# Reading an antibody interface on ribosome-binding factor A

Our target is ribosome-binding factor A from unclassified Candidatus Omnitrophota.

Target sequence: MSLRMQKVNSELRRQLMEIIQQEVDDPNVGVLSITRVDTTNDLREAKVYFSLLDETQIARVQNILDKMNKFLRVSLGKRTHLKILPELRFIPDDTIRYSVDIYTRIEEIKKEEETRNNEHQENHQEDKQQ

Starting antibody Fv, with each chain numbered sequentially: VH: EVQLVQSGAEVKKPGESLKISCKGSGYRFTWYWIGWVRQMPGKGLEWMGIILPDESITRYSPSFQGQVTISADKSITTAYLQWSSLKASDTAMYYCARTSGPYYDPFGHWGQGTLVTVSS VL: DIVMTQTPLSSPVTLGQPASISCRSSQSLLDSDGDTFLYWLQQRPGQPPRLLIYEASNRASGVPDRFSGSGAGTDFTLKISRVEAEDVGVYYCMQGIQLPFTFGGGTKVEIK

Co-folded model of the target and the binder:
């Protein structure tokens, strides 16, 4: 990815995050982040990745963002110097979810190891494997 | 015209694997979510999960997480539902459905269904 | 999970008479933009489900105007103004605002 496109993507992500923080007021949304923007080299399309801590609300958030699409493009035009404003496509970001899942799994393994060690030390009964 | 054409009926034994398909046509396949819905004999509808083929982003109902695999091959505009080891309780009609719009908008287009029978 | 409760379970109706089906959600289906994520499906005997009503009150393409949906928040109604023989089947409500998507238990409409 060129330095130009890295700058475009970073600026769009920052500006979109600011606009969304100002405009989205739904108590069920919780923490919403714009995590990544991938814009085509011709500046016609941009994939805008978003994440939530509460995965059950992704359908609600997807629909909010998609209904705001035209408003968001207009607001970007007022905040950036891009001559062409890309069409926005909002996509849930699995990268953040994957990172959280890995962390959670590591903590589960640590707890399982502690439990196994304590059982070995205290106990004289075998658990059956299943 | 938007069409979802599912693979044919299956008769299987417990423990066998199975992959059923849903081929989409008449629309931009990568832009729409495709979901899978189970209907056990004489029962209602159960949402199993959904996929966005462009990124292979999947979400499962907690009831089906780890029980099935949802996937897609965008080069042939086809979504899949897969079991690694079938159980008799998997006997059901399975529908694929596409969202009405590019969003998580509920299912405006349905496949014809695939009957899966799992018996000894 | 949002629980969807349908009543009645069965609705035997004389041809040409109205039918009314209720659906209640355990949580509001209204988003911040004022849209209601409540949907009605029809499943005729031996057929896949078909979308009848989207966003509580809008008829899907090709759905006759004898079908109407109403309601807001958590209480919704599907009405058939004059039941015809082709209306026999099971009707489901569904919420599309929160994962997992959930269906009502269904209401069987039949001619008596």
């Amino acid at each position: 990815m060129s330095l130009r496109m890295q700058k475009v993507n970073s600026e769009l992500r920052r500006q979109l995050m600011e606009i969304i923080q100002q405009e989205v007021d739904d108590p069920n949304v919780g923490v919403l982040s714009i995590t990544r923007v991938d814009t085509t080299n011709d500046l016609r399309e941009a994939k805008v990745y978003f994440s939530l801590l509460d995965e059950t609300q992704i359908a609600r958030v997807q629909n909010i963002l998609d209904k705001m699409n035209k408003f968001l493009r207009v607001s970007l035009g007022k905040r950036t110097h891009l001559k062409i404003l890309p069409e926005l496509r909002f996509i849930p970001d699995d990268t953040i979810r994957y990172s959280v899942d890995i962390y959670t799994r590591i903590e589960e393994i640590k707890k399982e190891e502690e439990t196994r060690n304590n059982e070995h030390q205290e106990n004289h009964q075998e658990d059956k494997q299943q | 015209e938007v069409q979802l054409v599912q693979s044919g009926a299956e008769v299987k034994k417990p423990g066998e694997s199975l992959k059923i398909s849903c081929k989409g046509s008449g629309y931009r396949f990568t832009w729409y979510w495709i979901g899978w819905v189970r209907q056990m004999p004489g029962k209602g509808l159960e949402w199993m999960g959904i996929i966005l083929p462009d990124e292979s982003i999947t979400r499962y109902s907690p009831s089906f997480q780890g029980q099935v695999t949802i996937s897609a091959d965008k080069s042939i505009t086809t979504a899949y539902l897969q079991w690694s080891s079938l159980k008799a309780s998997d006997t059901a009609m399975y529908y694929c459905a596409r969202t009405s719009g590019p969003y998580y908008d509920p299912f405006g287009h349905w496949g014809q269904g695939t009957l899966v029978t799992v018996s000894s | 999970d949002i629980v969807m409760t349908q009543t009645p379970l069965s609705s035997p109706v004389t041809l040409g008479q109205p039918a009314s089906i209720s659906c209640r959600s355990s949580q509001s289906l209204l988003d911040s933009d004022g849209d209601t994520f409540l949907y009605w499906l029809q499943q005729r005997p031996g057929q896949p489900p078909r979308l009848l009503i989207y966003e509580a009150s809008n008829r899907a393409s090709g759905v006759p105007d004898r079908f109407s949906g109403s309601g807001a928040g958590t209480d919704f109604t599907l009405k058939i103004s004059r039941v015809e023989a082709e209306d026999v089947g099971v009707y489901y409500c569904m919420q599309g605002i929160q994962l997992p998507f959930t269906f009502g238990g269904g209401t069987k409409v039949e001619i008596k």

All the structures and binding effects here are computed estimates, and only experiments could confirm them.

## 1. Light-chain Ile97→Leu

We begin with light-chain Ile97→Leu, which is predicted to bind more weakly than the starting design, our template. In CDR-L3, isoleucine rests against target Arg60 and shares a backbone hydrogen bond with it. Leucine keeps only the packing, and nearby light-chain Leu99 stops packing against target Thr56. Moving the side chain's branch point may unsettle the loop.

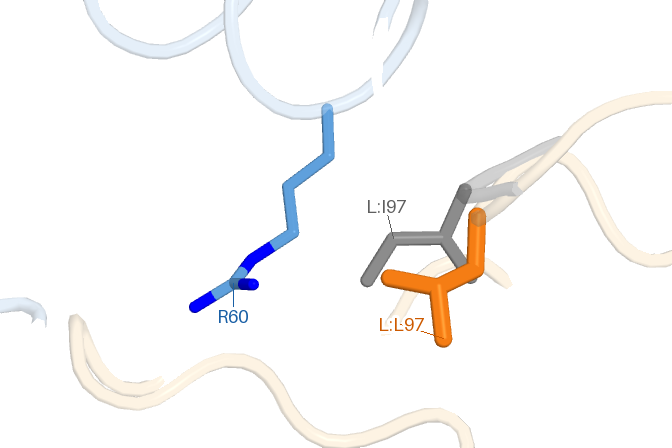
Light-chain Ile97→Leu beside target Arg60, with the old side chain gray, the new one orange and the target blue. Here and below, any dashes link polar atoms that lie close in one sampled model; only those that persist from model to model count as bonds in the text.

## 2. Heavy-chain Trp33→Phe + Arg59→Lys

With heavy-chain Trp33→Phe + Arg59→Lys, the modelled interface deteriorates sharply. In the template, the CDR-H1 tryptophan lies against target Pro92, while the CDR-H2 arginine forms salt bridges to target Glu55 and Asp94 and touches Ile58. The mutant cannot be placed reliably on the target, so we have no new contacts to read, and we cannot divide the blame between these conservative mutations.

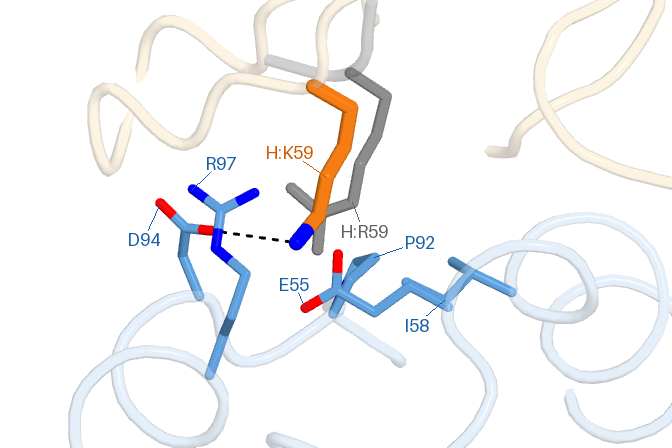
Heavy-chain Arg59→Lys with target Glu55, Ile58, Pro92, Asp94 and Arg97.

## 3. Heavy-chain Arg59→Asn

Heavy-chain Arg59→Asn, on its own, scores far below the template. Again no dependable binding geometry emerges. Asparagine is short and neutral, so it presumably cannot span target Glu55 and Asp94. Those salt bridges seem to outweigh any repulsion between the original arginine and nearby target Arg97.

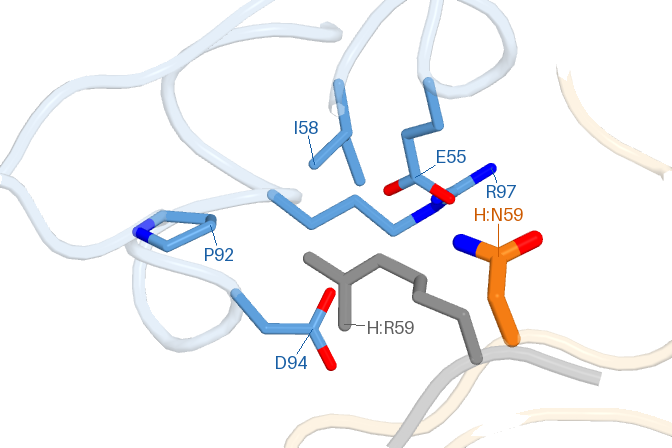
Heavy-chain Arg59→Asn among target Glu55, Ile58, Pro92, Asp94 and Arg97.

## 4. Heavy-chain Ile57→Trp + Arg59→Glu

Now take heavy-chain Ile57→Trp + Arg59→Glu, which is expected to be a much weaker binder. The isoleucine normally sits against target Pro92 and Asp94, but this mutant's position on the target is uncertain. Tryptophan might crowd that surface, and glutamate would bring negative charge toward two target acids. We keep the starting template.

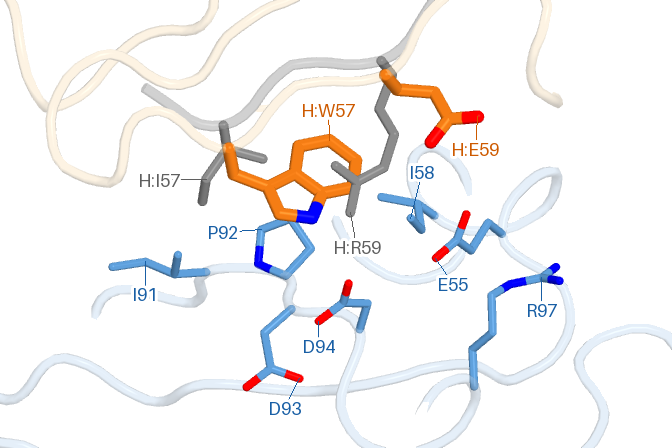
Heavy-chain Ile57→Trp + Arg59→Glu with target residues including Glu55, Pro92, Asp94 and Arg97.

## 5. Heavy-chain Trp31→Tyr + Pro102→Ser

With heavy-chain Trp31→Tyr + Pro102→Ser, the modelled interface improves, and both mutations enter the template. In CDR-H1, tyrosine lies against target Arg89, as tryptophan does. In CDR-H3, proline has no consistent target contact, whereas serine just grazes target Asp66. Next door, heavy-chain Tyr103 gains packing against target Lys67. Removing proline's backbone constraint may let the loop settle differently, although we cannot credit either mutation separately.

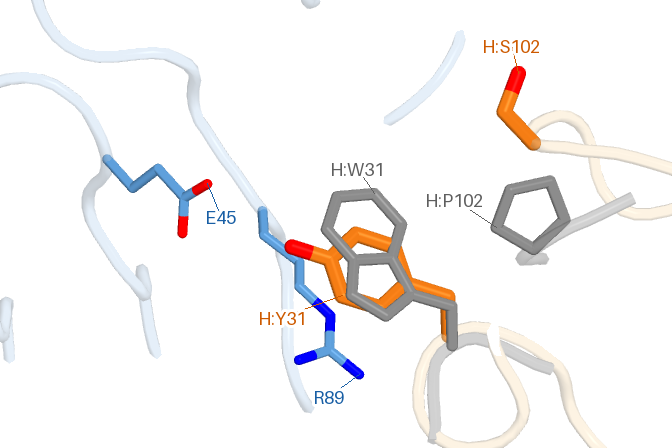
Heavy-chain Trp31→Tyr + Pro102→Ser with target Glu45 and Arg89.

## 6. Heavy-chain Tyr103→Leu

Heavy-chain Tyr103→Leu is predicted to bind more tightly, so we carry it forward too. Notice the change of partners: tyrosine leans on charged target Asp66 and Lys67, while leucine meets nonpolar target Ile58 and Ala59. Heavy-chain Ser102 and Tyr104 now both hydrogen-bond to target Asp66, with Tyr104 also packing against it.

In exchange, heavy-chain Asp54 loses its packing with target Arg89, and light-chain Ser32 loses its contacts with target Asp26. A plausible reading is that CDR-H3 now matches its surroundings better, with hydrocarbon on a hydrophobic patch and hydroxyls at a carboxylate.

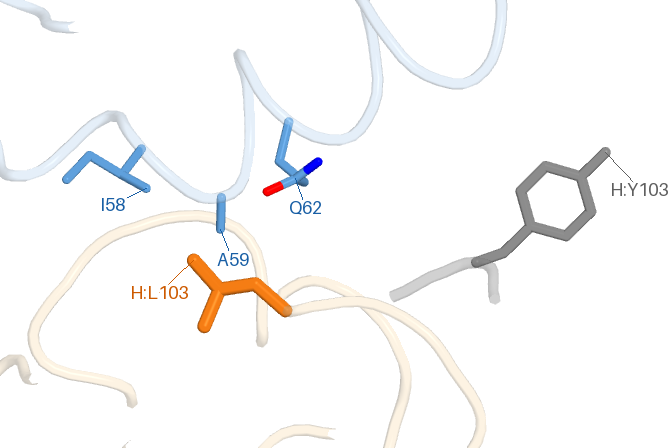
Heavy-chain Tyr103→Leu with target Ile58, Ala59 and Gln62, the old binder superimposed on the new pose.

## 7. Heavy-chain Leu103→Ile + light-chain Ile97→Val

Heavy-chain Leu103→Ile + light-chain Ile97→Val scores about level with the template, which we retain. The new isoleucine still covers target Ile58 and Ala59 and adds Gln62, while valine still meets target Arg60. Heavy-chain Ser102 loses its hydrogen bond to target Asp66. These similar aliphatic side chains appear to be tolerated, at least together.

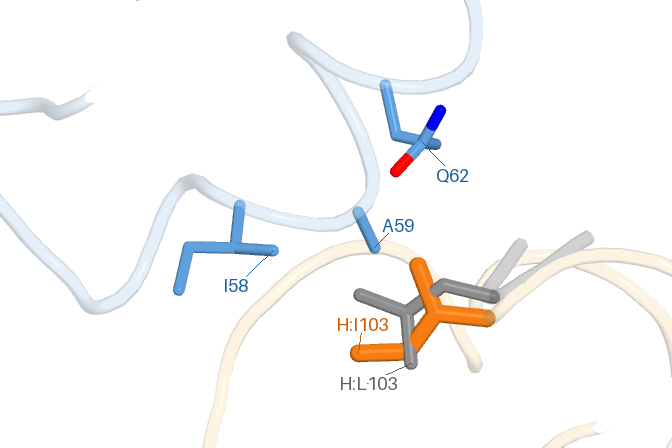
Heavy-chain Leu103→Ile beside target Ile58, Ala59 and Gln62.

## 8. Heavy-chain Ser56→Asn + light-chain Leu99→Gln

The pair heavy-chain Ser56→Asn + light-chain Leu99→Gln is computed to be strongly unfavorable. The template's CDR-H2 serine only brushes target Asp94, but its CDR-L3 leucine holds target Thr56 through both packing and a backbone hydrogen bond. That makes the polar glutamine the likelier culprit, though we have no trustworthy model of the mutant complex to check.

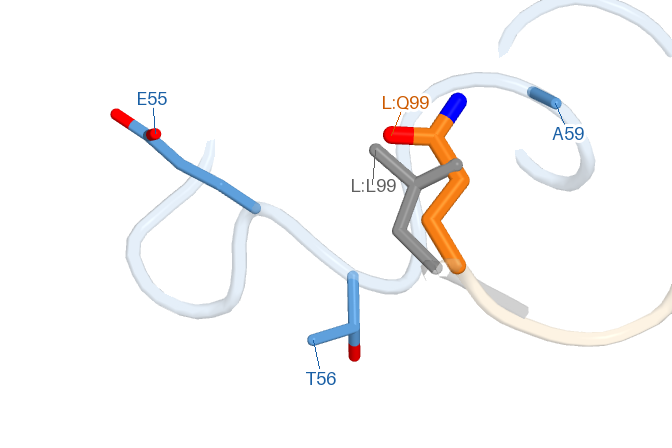
Light-chain Leu99→Gln with target Glu55, Thr56 and Ala59.

## 9. Heavy-chain Ser56→Tyr + light-chain Leu30→Trp

Heavy-chain Ser56→Tyr + light-chain Leu30→Trp leaves predicted binding essentially unchanged, and the template stands. Tyrosine, like serine, hardly reaches target Asp94. In CDR-L1, a glancing contact with target Arg60 becomes a backbone hydrogen bond, and heavy-chain Asp54 regains packing against target Arg89. So added contacts need not bring a computed gain.

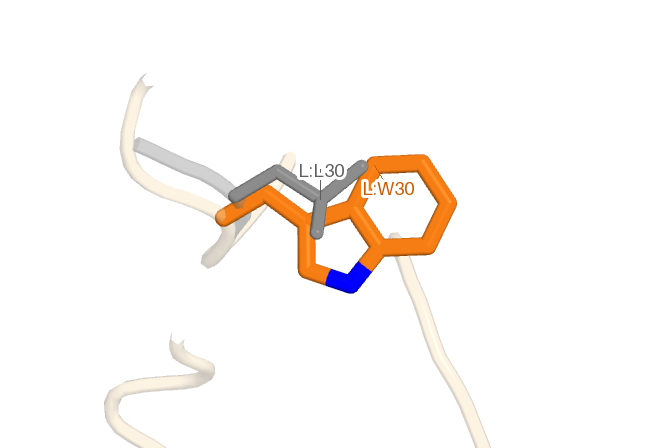
Light-chain Leu30→Trp, with no target residue near enough to be drawn.

## 10. Heavy-chain Arg59→Thr + light-chain Leu99→Arg

For heavy-chain Arg59→Thr + light-chain Leu99→Arg, we expect a far weaker binder. The model finds no convincing arrangement of the complex. Threonine cannot supply the salt bridges to target Glu55 and Asp94, and arginine puts a long, charged side chain where leucine meets target Thr56. Either could contribute.

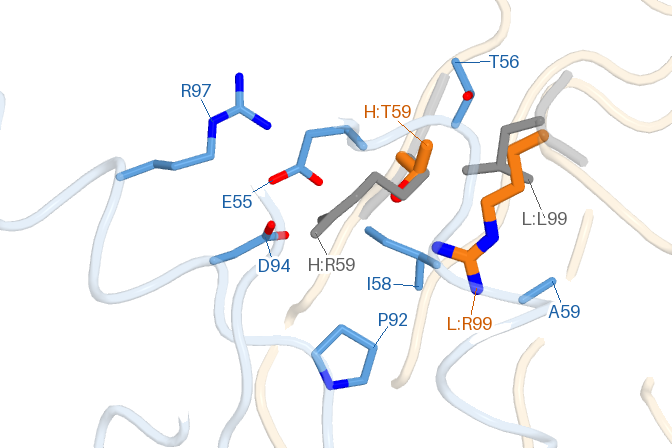
Heavy-chain Arg59→Thr + light-chain Leu99→Arg, overlaid on the template's pose, with target residues including Glu55, Thr56 and Asp94.

## 11. Heavy-chain Ser56→Phe + light-chain Ile97→Leu

Heavy-chain Ser56→Phe + light-chain Ile97→Leu scores below the template. Phenylalanine finds no lasting target contact, and leucine keeps the packing against target Arg60. Elsewhere, hydrogen bonds disappear between heavy-chain Ser102 and target Asp66, and between light-chain Asp31 and target Asn63. The result echoes our first mutant, suggesting that light-chain position 97 prefers a β-branched residue, although phenylalanine may share the blame.

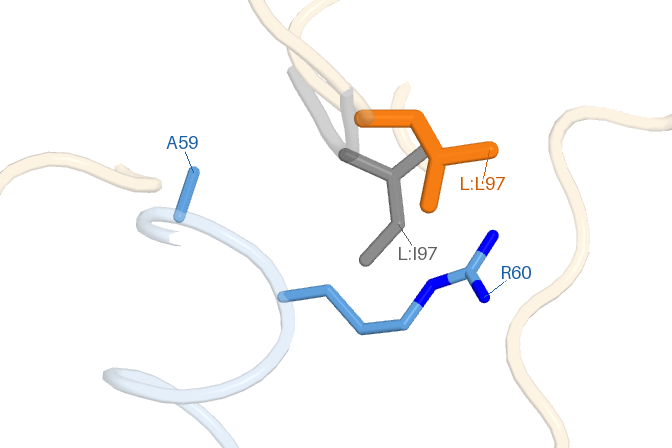
Light-chain Ile97→Leu beside target Ala59 and Arg60.

## 12. Light-chain Leu99→Tyr

Light-chain Leu99→Tyr is predicted to bind much more weakly. The backbone hydrogen bond to target Thr56 survives, but the side chain now packs against target Ile58 instead. Heavy-chain Leu103 loses target Ile58 and Ala59, and heavy-chain Ser102 loses its bond to target Asp66. The larger ring may be displacing CDR-H3 from its patch. New contacts with target Asp26, Glu45 and Arg89 do not compensate.

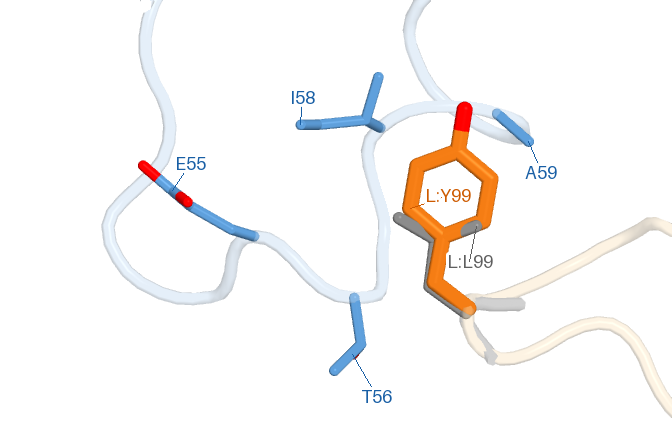
Light-chain Leu99→Tyr among target Glu55, Thr56, Ile58 and Ala59.

## 13. Heavy-chain Trp33→Tyr + light-chain Leu99→Thr

Under heavy-chain Trp33→Tyr + light-chain Leu99→Thr, the modelled interface deteriorates greatly. Tyrosine trades packing against target Pro92 for a hydrogen bond to target Gln62. Threonine keeps the backbone bond to target Thr56 but loses the packing. Heavy-chain Ser102 and Tyr104 also let go of target Asp66. Together, these losses apparently outweigh new contacts with target Asp26, Glu45 and Arg60.

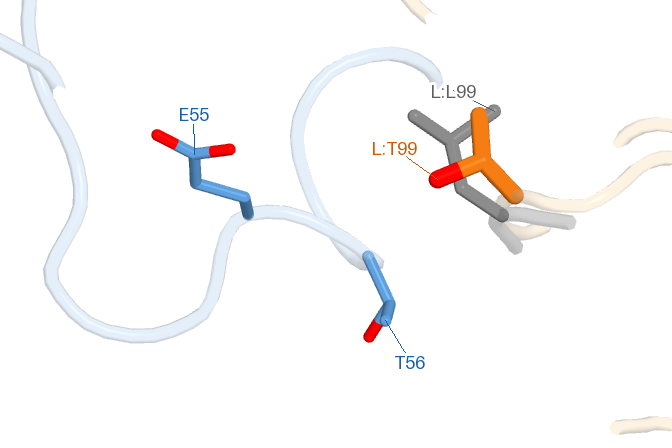
Light-chain Leu99→Thr beside target Glu55 and Thr56.

## 14. Heavy-chain Ser102→Ile + Tyr104→Ser

Heavy-chain Ser102→Ile + Tyr104→Ser is computed to be highly unfavorable. Isoleucine has no hydroxyl for target Asp66 and merely skims it. The template's tyrosine spreads across target Ala59, Gln62, Asn63 and Asp66, while its small replacement makes no stable contact. Heavy-chain Leu103 also loses target Ile58, and light-chain Asp31 loses its bonds to target Asn63 and Lys67. The lost ring probably matters, but we see the mutations only together.

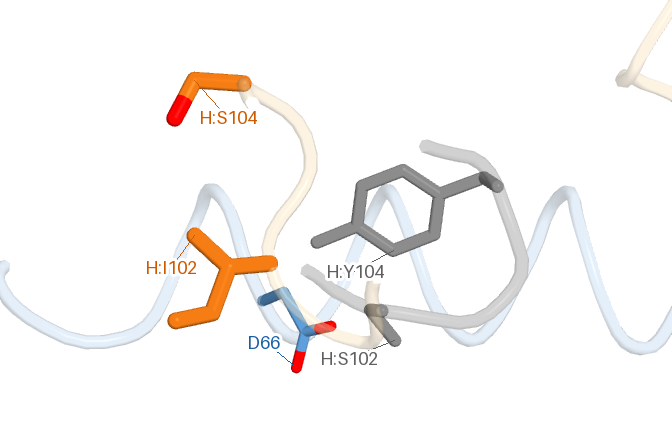
Heavy-chain Ser102→Ile + Tyr104→Ser with target Asp66, the old binder superimposed on the new pose.

## What the predictions favor

The best design is mutant 6, carrying heavy-chain Trp31→Tyr + Pro102→Ser + Tyr103→Leu. It scores far above the start, and its interface is modelled with confidence.

Final sequence: VH: EVQLVQSGAEVKKPGESLKISCKGSGYRFTYYWIGWVRQMPGKGLEWMGIILPDESITRYSPSFQGQVTISADKSITTAYLQWSSLKASDTAMYYCARTSGSLYDPFGHWGQGTLVTVSS VL: DIVMTQTPLSSPVTLGQPASISCRSSQSLLDSDGDTFLYWLQQRPGQPPRLLIYEASNRASGVPDRFSGSGAGTDFTLKISRVEAEDVGVYYCMQGIQLPFTFGGGTKVEIK

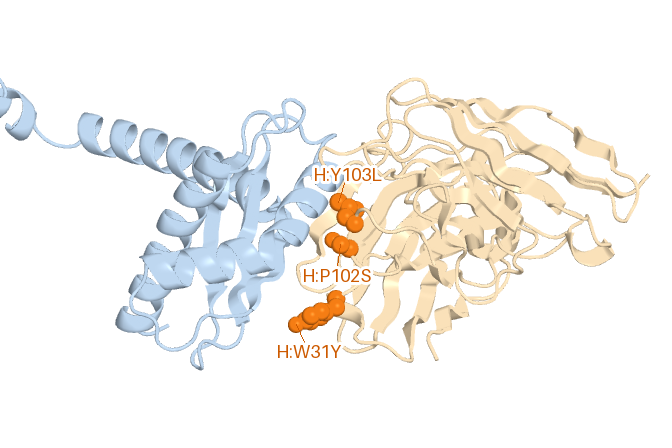
The final complex, with the target pale blue, the binder pale orange and the side chains that differ from the start as orange spheres.

So what does this target want? On the heavy chain, the predictions favor Arg59 bridging target Glu55 and Asp94, and an aliphatic residue at 103 against target Ile58 and Ala59. Flanking that residue, Ser102 and Tyr104 offer hydroxyls to target Asp66, while aromatics at heavy-chain 31 and 33 cover target Arg89 and Pro92.

On the light chain, they favor Leu99 against target Thr56 and a β-branched residue at 97 against target Arg60. Acidic residues, untested by mutation, complete the modelled interface: heavy-chain Asp54 and Glu55 pair with target Lys47, and light-chain Asp31, Asp33 and Asp35 with target Lys67.

The predictions argue against replacing heavy-chain Arg59 or light-chain Leu99, and against leucine at light-chain 97. Paired mutations also caution against shrinking heavy-chain Trp33 or Tyr104, and show no benefit from extra bulk at heavy-chain 56.